Reading a nanobody's interface with an anti-sigma factor antagonist

The surface the binder covers is mostly helical. One stretch of the target offers Ser68, Leu71, Gly72, Leu75, Arg76, Arg78 and Ala79; a second offers Arg99, Ile103, Ala104, Gly105, Ile106 and Leu109. Greasy side chains lie among several positive ones. The target is an anti-sigma factor antagonist from Pseudonocardiaceae, possibly one domain of it. Its structure and the binder's are modelled, and every change in binding told here is a computer's forecast, not an observation.

Target sequence: MRPGRVGTRGGVKPVEVVWADGYTVHVAVAGELNLATGDVVLRKLSSLVDRGYVHLVIDASKVSFCDSSGLGALLRARARASAVAGDLTIRSASPQLRRVLEIAGIQKLLLS

The binder is a nanobody, numbered here straight along its chain rather than by an antibody scheme.

Starting binder sequence: EVQLVESGGGLVQAGGSLRLSCVASGISLGNKIMAWYRQPPGNERDWVATIFEGEPFYADSVKGRFTVSRDNAKNTLYLQMNSLEPEDTATYYCWDLKHQIWGQGTLVTVSS

This is the structural model for those sequences.
């Protein structure tokens, strides 16, 4: 069958679950983090928290661009996890993301 | 066109309090990521506090003594500084992550 027409429209995924164990989920975030893609990332991370994954561990090594809207999406996701006694940490950050975190002064809050 | 103007600095004795203001024009502070930095005499700028959507983040050296807040109706970012110490002596700057602009700074001198 042509699984592809419906099943292939999500060929590039800015957020991908890599694995989960207990209350923790490891998620890869890639590409540009801006106003539009930030909303997508926030919704996906929020749904994981709603499903009981209160510890979000982010691999952002493939984030090629991040602006203040993109950073805002990560902070909102962290706030949702924190509301249920969880957290969000970034295990790996691209140079571009790391620079934005440092300029905002919050690298120690998010980077592991 | 876009400007950040800090005010409220001055000379204060150790143990005293000051409230700094940062008024924005040409932009809306809204829910944007805003920060306070300070530059002690002869040193580099140090991060003090960041605020996003009402959630504050603080450097360890100021936690419990400083409070960052925002009044969107007045388009103003505040830094309430209590229990001031001589080590808090610095020029204080507000900073807008999105537009990457600084204000002119306001000098705070804490005498022993």
């Amino acid at each position: 069958m042509r699984p592809g027409r419906v099943g292939t429209r999500g060929g590039v995924k800015p957020v991908e679950v890599v694995w989960a164990d207990g209350y923790t989920v490891h998620v890869a975030v890639a590409g540009e983090l801006n106003l539009a893609t930030g909303d997508v990332v926030l919704r996906k991370l929020s749904s994981l928290v709603d499903r009981g994954y209160v510890h979000l561990v982010i691999d952002a090594s493939k984030v090629s661009f991040c602006d203040s809207s993109g950073l805002g999406a990560l902070l909102r996701a962290r706030a949702r996890a924190s509301a249920v006694a969880g957290d969000l940490t970034i295990r790996s950050a691209s140079p571009q993301l790391r620079r934005v975190l440092e300029i905002a002064g919050i690298q120690k809050l998010l980077l592991s | 066109e876009v400007q950040l103007v800090e005010s409220g600095g001055g000379l204060v004795q150790a143990g005293g309090s000051l409230r700094l203001s940062c008024v924005a024009s040409g932009i809306s502070l809204g829910n944007k990521i805003m920060a306070w930095y300070r530059q002690p005499p002869g040193n580099e700028r140090d991060w003090v506090a960041t605020i996003f959507e009402g959630e504050p983040f603080y450097a360890d050296s100021v936690k419990g003594r400083f409070t960052v807040s925002r009044d969107n109706a007045k388009n103003t970012l505040y830094l309430q500084m209590n229990s001031l110490e001589p080590e808090d002596t610095a020029t204080y700057y507000c900073w807008d992550l999105k537009h990457q602009i600084w204000g002119q700074g306001t000098l705070v001198t804490v005498s022993s």

At the outset, the binder's Ile33, Phe52, Phe57, Trp95 and Leu97 supply nonpolar contacts, its Glu53 and Glu55 pair with target arginines, and its Tyr37 and Thr50 hydrogen-bond to the target's backbone. Each trial below changes the parent sequence, meaning the best design so far. Try to answer each question before reading on.

Trial 1. Threonine 50, in the second binding loop (CDR2), hydrogen-bonds to the backbone of the target's Ala104 and rests against its Ile106. What consequence does replacing threonine 50 with asparagine have for the predicted binding to the target? Prediction: binding becomes weaker, and the parent sequence stays as it is. The model finds no reliable placement for Asn50. Asparagine is larger and more polar than threonine, which may suit the space beside Ile106 less well.

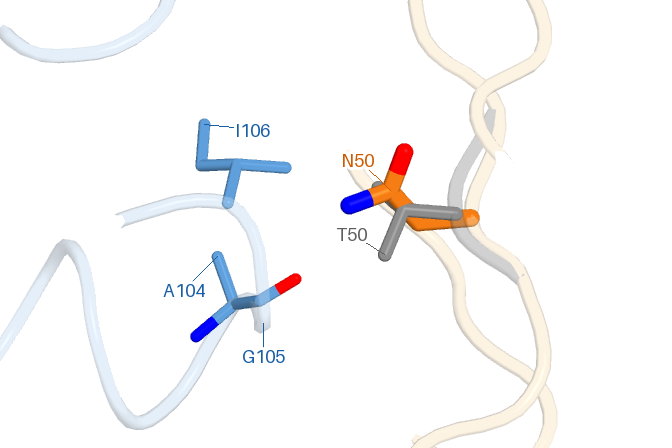
Threonine 50 (gray) replaced by asparagine (orange), laid onto the earlier design's pose, with target residues Ala104, Gly105 and Ile106 in blue. Dashes in these pictures mark polar contacts in a single prediction; the text follows the consensus of the predictions, so the two can differ.

Trial 2. Two replacements come together: phenylalanine 52 to tyrosine in CDR2, and tryptophan 95 to serine in the third loop (CDR3). Phe52 lies over the target's Gly72, Leu75 and Arg76; Trp95 covers its Ile103. Is this variant predicted to bind the target less or more avidly than the parent sequence? Prediction: less avidly, so neither replacement is kept. Neither new side chain can be placed with confidence. Serine is far too small to cover Ile103 as tryptophan does, a likely contributor, though the pair can't be separated.

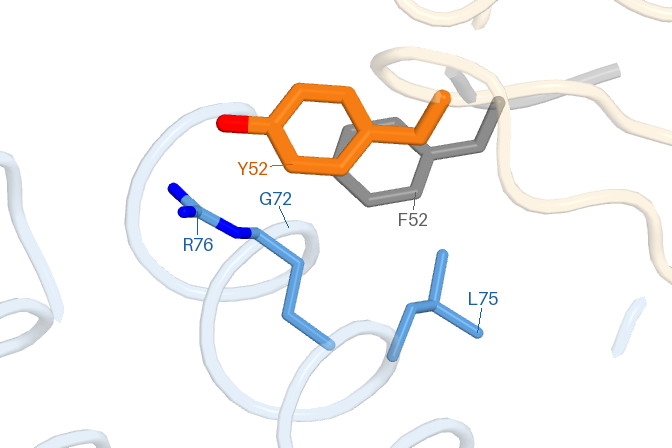
Phenylalanine 52 replaced by tyrosine, with target residues Gly72, Leu75 and Arg76.

Trial 3. Isoleucine 33, in the first loop (CDR1), sits against the target's Leu71, and leucine 97, in CDR3, touches its Ser68 and Ile103. If the binder carried glycine at 33 and phenylalanine at 97, would its predicted binding get stronger? Prediction: no, it would weaken instead, and the parent sequence is unchanged. The contacts of both new residues remain unresolved. Glycine has no side chain to offer Leu71, which may be part of the cost; the share due to Phe97 is unknown.

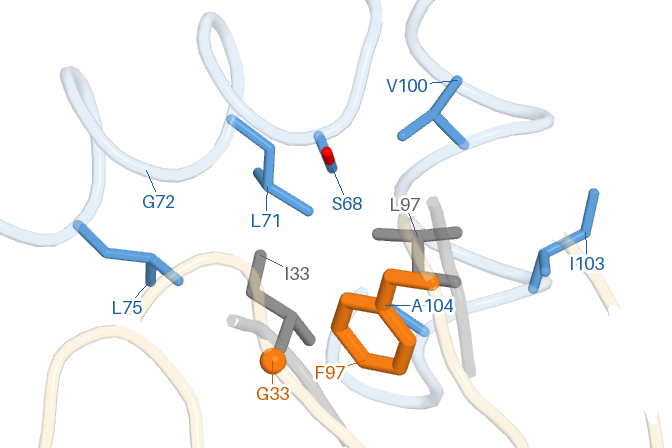
Isoleucine 33 to glycine and leucine 97 to phenylalanine, laid onto the earlier design's pose, with Ser68, Leu71, Gly72, Leu75, Val100, Ile103 and Ala104 of the target.

Trial 4. Glutamate 53 forms a salt bridge with the target's Arg76 and also lies against it, while Trp95 still covers Ile103. Which direction does the predicted affinity move with glutamate 53 to tryptophan plus tryptophan 95 to isoleucine? Prediction: downward, and both replacements are dropped. The model gives no dependable position for either newcomer. Tryptophan carries no charge to pair with Arg76, so a lost salt bridge is one plausible reason, but the smaller residue at 95 could matter as much.

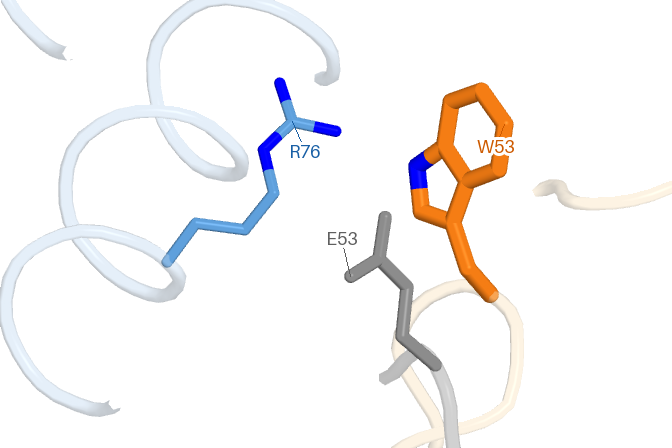
Glutamate 53 replaced by tryptophan, with target residue Arg76.

Trial 5. Proline 56 in CDR2 and glutamine 100 in CDR3 have no lasting contact with the target. What consequence does replacing them with threonine and arginine, respectively, have for predicted binding? Prediction: binding becomes stronger, and both replacements join the parent sequence. Thr56 still makes no lasting contact, and Arg100 only grazes the target's Ile103. Elsewhere, the binder's Glu55 now lies against Ala79, and its Asp60 forms a salt bridge with Lys108. That new charge pair may help, but which replacement deserves credit is unresolved.

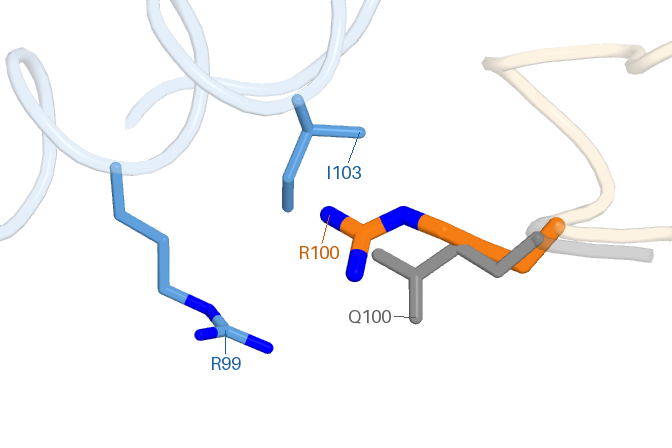
Glutamine 100 replaced by arginine, with target residues Arg99 and Ile103.

Trial 6. Both CDR2 phenylalanines change: 52 to tyrosine and 57 to leucine. Phe52 covers the target's Gly72, Leu75 and Arg76, and Phe57 lies on its Ile106 and Leu109. Is the double variant predicted to bind less or more avidly than the parent sequence? Prediction: much less avidly, so the parent sequence stands. No trustworthy contacts emerge for either new residue. Leucine lacks phenylalanine's broad aromatic face, which may leave the greasy patch less well covered, though Tyr52 could share the blame.

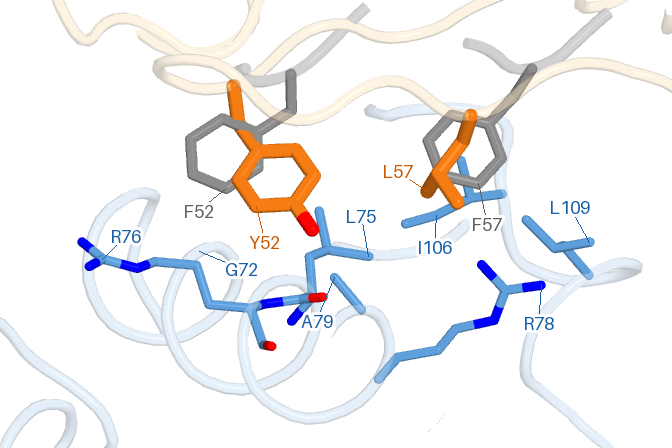
Phenylalanine 52 to tyrosine and phenylalanine 57 to leucine, with Gly72, Leu75, Arg76, Arg78, Ala79, Ile106 and Leu109 of the target.

Trial 7. Leucine 97 in CDR3 touches the target's Ser68 and Ile103. If the binder carried asparagine there, with nothing else changed, would its predicted binding get stronger? Prediction: no, it would weaken greatly, and leucine stays. The model can't settle the new residue's contacts. Asparagine is polar where leucine is greasy, so it is probably a poor partner for Ile103.

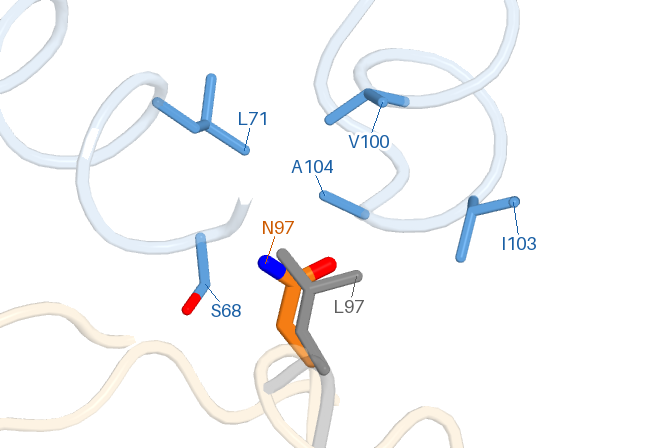
Leucine 97 replaced by asparagine, with target residues Ser68, Leu71, Val100, Ile103 and Ala104.

Trial 8. Glycine 30 in CDR1 has no lasting contact with the target. Which direction does the predicted affinity move when it becomes serine? Prediction: upward, and Ser30 enters the parent sequence. Ser30 makes no lasting contact either, and the salt bridge between the binder's Asp60 and the target's Lys108 disappears. The contacts therefore don't explain the gain.

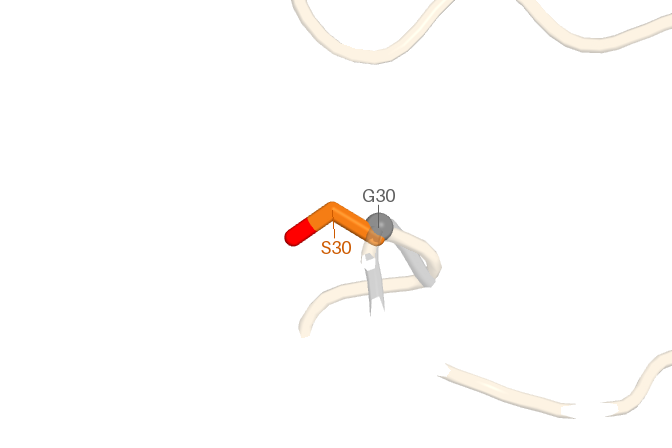
Glycine 30 replaced by serine, with no target residue close enough to be drawn.

Trial 9. Threonine 50 still hydrogen-bonds to the backbone of Ala104 and touches Ile106, while Phe57 now lies on the target's Leu75 and Ile106. What consequence does threonine 50 to asparagine together with phenylalanine 57 to tryptophan have for predicted binding? Prediction: binding becomes far weaker, and neither replacement is carried forward. Both new side chains lack a reliable placement. Asn50 alone is already predicted to weaken the starting design; tryptophan's greater bulk may add to the loss, but this pair doesn't prove it.

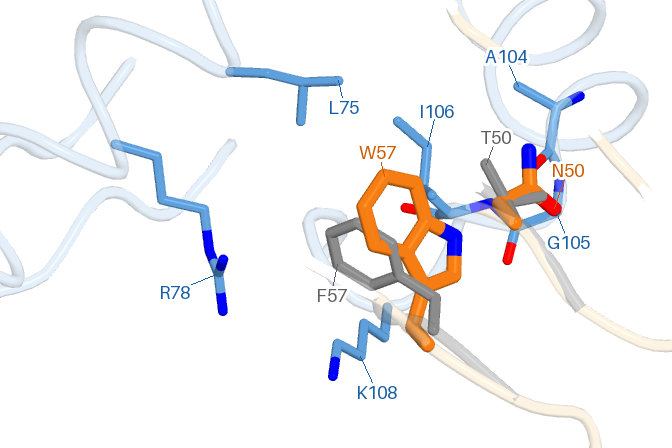
Threonine 50 to asparagine and phenylalanine 57 to tryptophan, laid onto the earlier design's pose, with Leu75, Arg78, Ala104, Gly105, Ile106 and Lys108 of the target.

Trial 10. Lysine 32 in CDR1 has no lasting contact with the target. Glutamate 55 in CDR2 forms a salt bridge with Arg78 and lies against Ala79. Is the variant with histidine 32 and methionine 55 predicted to bind less or more avidly than the parent sequence? Prediction: more avidly, and both replacements are kept. His32 remains without a lasting contact. Met55 gives up the salt bridge but touches Leu75 as well as Ala79. A greasy side chain may suit those two neighbors, though the pair leaves the credit undivided.

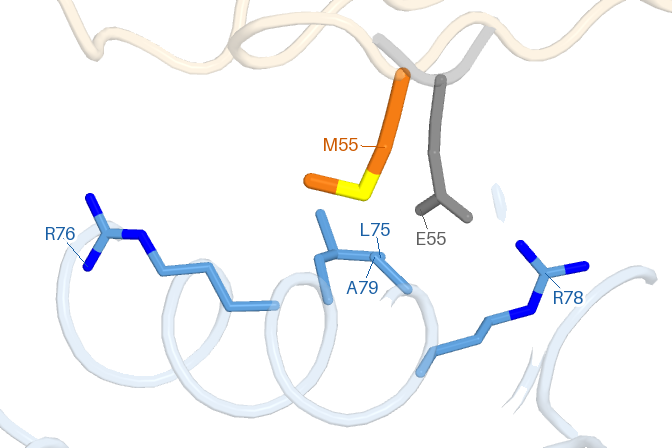
Glutamate 55 replaced by methionine, with target residues Leu75, Arg76, Arg78 and Ala79.

Trial 11. Ile33 rests on the target's Leu71, while Trp95 both covers Ile103 and hydrogen-bonds to its backbone. If the binder carried proline 33 and methionine 95, would its predicted binding get stronger? Prediction: no, it would weaken greatly, leaving the parent sequence as before. Neither replacement has a pose worth trusting. Methionine's side chain can't form tryptophan's hydrogen bond, a possible part of the loss; proline's effect can't be told apart.

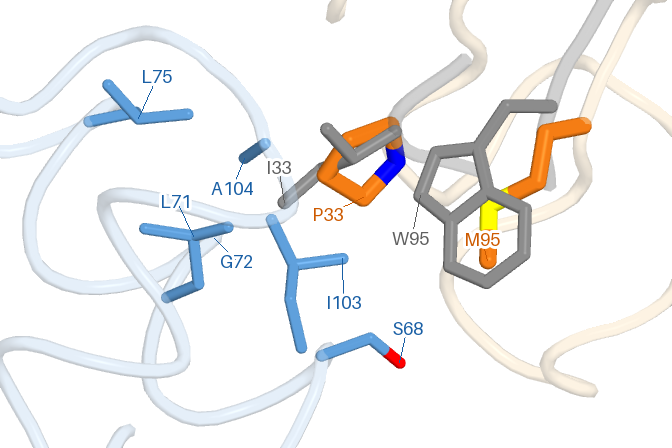
Isoleucine 33 to proline and tryptophan 95 to methionine, with Ser68, Leu71, Gly72, Leu75, Ile103 and Ala104 of the target.

Trial 12. Glu53 keeps its salt bridge with Arg76, and Phe57 now spans the target's Leu75, Ile106 and Leu109. Which direction does the predicted affinity move with glutamate 53 to tyrosine and phenylalanine 57 to tryptophan? Prediction: sharply downward, and both are discarded. The new contacts are again uncertain. Tyrosine lacks glutamate's negative charge, so losing the pairing with Arg76 may contribute, alongside any effect of Trp57.

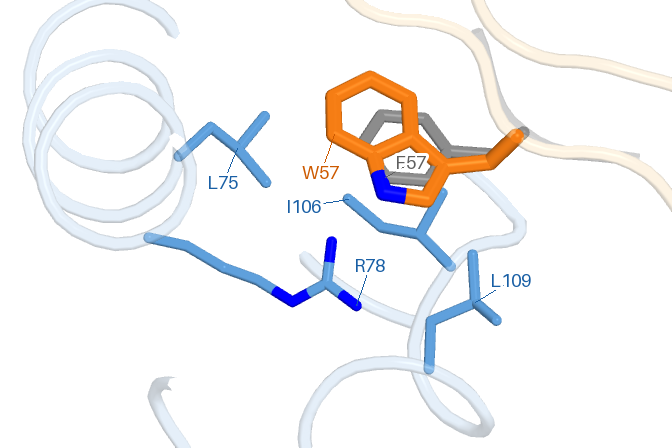
Phenylalanine 57 replaced by tryptophan, with target residues Leu75, Arg78, Ile106 and Leu109.

Trial 13. Lysine 98 in CDR3 comes only lightly against the target's Ser68. What consequence does replacing it with asparagine have for predicted binding? Prediction: binding becomes weaker, and lysine stays. Yet Asn98 hydrogen-bonds to Ser68 and sits more firmly against it, and the binder's Trp47 gains a hydrogen bond to the backbone of Ala104. The visible contacts improve while the forecast worsens, so they don't explain this result.

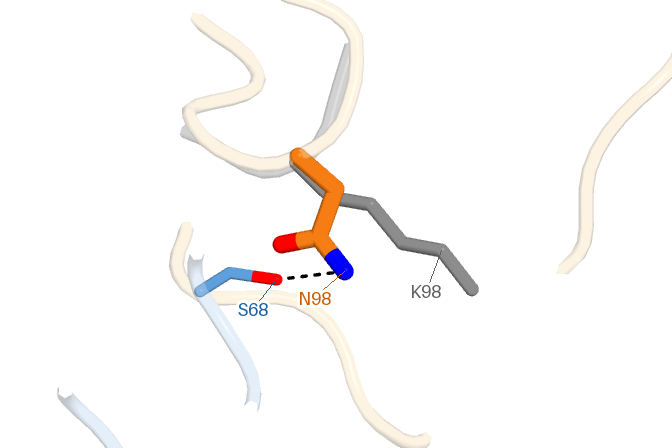
Lysine 98 replaced by asparagine, with target residue Ser68.

Trial 14. Phenylalanine 57, lying across Leu75, Ile106 and Leu109, is replaced by leucine, this time alone. Is this variant predicted to bind the target less or more avidly than the parent sequence? Prediction: far less avidly, so phenylalanine remains. Leu57 still touches Ile106 and Leu109 but loses Leu75. Its smaller, nonaromatic side chain probably covers less of the patch, though one lost contact may not account for so large a drop.

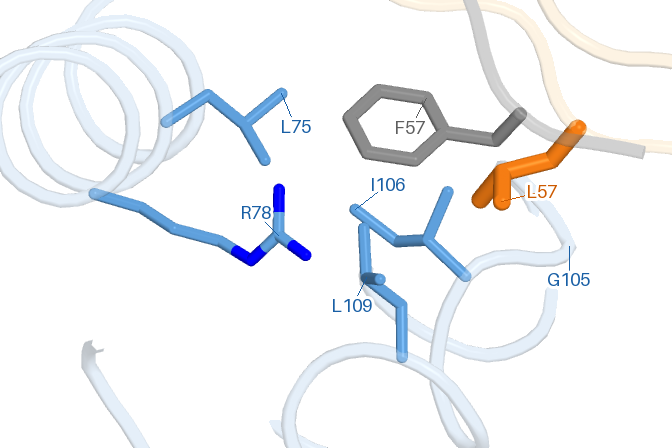
Phenylalanine 57 replaced by leucine, with target residues Leu75, Arg78, Gly105, Ile106 and Leu109.

Trial 15. Ile33 sits on Leu71, and Arg100 lightly touches the target's Val100 and Ile103. If the binder carried valine 33 and glutamate 100, would its predicted binding get stronger? Prediction: no, it would weaken instead, and neither is adopted. Val33 keeps Leu71 and adds a hydrogen bond from its own backbone to Ser68; Trp47 gains one to the backbone of Ala104. Against that, Glu100 has no lasting contact, Met55 leaves Ala79 and Leu97 leaves Ile103. Those lost nonpolar contacts may outweigh the gains, but the two replacements can't be judged separately.

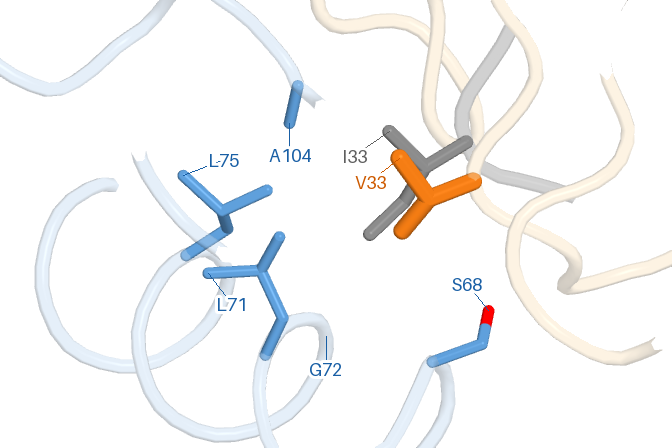
Isoleucine 33 replaced by valine, with target residues Ser68, Leu71, Gly72, Leu75 and Ala104.

Trial 16. Isoleucine 33, still against Leu71, is replaced by methionine alone. Which direction does the predicted affinity move? Prediction: upward, and Met33 joins the parent sequence. It keeps Leu71. Trp47 now touches Ala104 and hydrogen-bonds to its backbone, and Leu97 also reaches Ala104. In exchange, Thr50 loses Ile106, Met55 loses Ala79 and Leu97 loses Ser68. Methionine's longer greasy side chain may suit this spot, but the mixed exchange doesn't settle why.

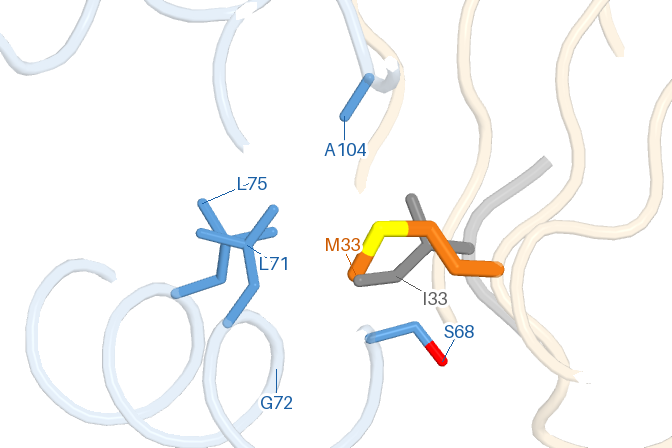
Isoleucine 33 replaced by methionine, with target residues Ser68, Leu71, Gly72, Leu75 and Ala104.

The parent sequence after this last trial is the overall best, predicted to bind far more strongly than the starting design. It carries Ser30, His32, Met33, Met55, Thr56 and Arg100.

Final binder sequence: EVQLVESGGGLVQAGGSLRLSCVASGISLSNHMMAWYRQPPGNERDWVATIFEGMTFYADSVKGRFTVSRDNAKNTLYLQMNSLEPEDTATYYCWDLKHRIWGQGTLVTVSS

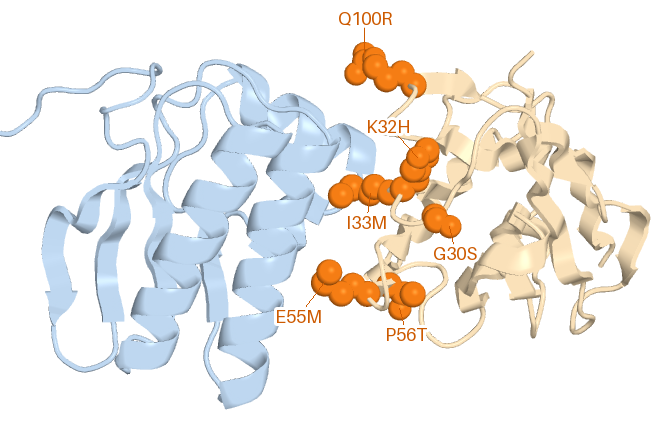
The whole final complex, with the target in pale blue, the binder in pale orange, and the side chains that differ from the start as orange spheres.

What does this target want from a binder? The predictions favor a greasy, well-fitted center with a few polar anchors. Position 57 makes the clearest case for phenylalanine: leucine alone costs a great deal, and both pairs containing tryptophan fare as badly. Position 97 favors leucine over polar asparagine; phenylalanine there was tried only alongside another change. At 33, methionine is the one replacement predicted to help, while glycine, proline and valine all appear in weaker pairs.

Phe52 and Trp95 are best kept as large aromatics, though every test of them was a paired one. Thr50 is worth keeping for its hydrogen bond to the backbone of Ala104, since asparagine alone is predicted to weaken binding. Glu53 offers the negative charge that suits Arg76, and both pairs that put an aromatic there lose ground. A salt bridge isn't always essential, however: Met55, arriving with His32, replaces one and the forecast improves.

The predictions advise against shrinking the aromatics, placing asparagine at 50, 97 or 98, or judging a change by its contacts alone. Position 98 shows a new hydrogen bond accompanying weaker predicted binding, and position 30 shows a gain with no contact at all. Arg100 remains an open question: it lies near the target's Arg99, a like charge, yet the only trial replacing it also changed position 33.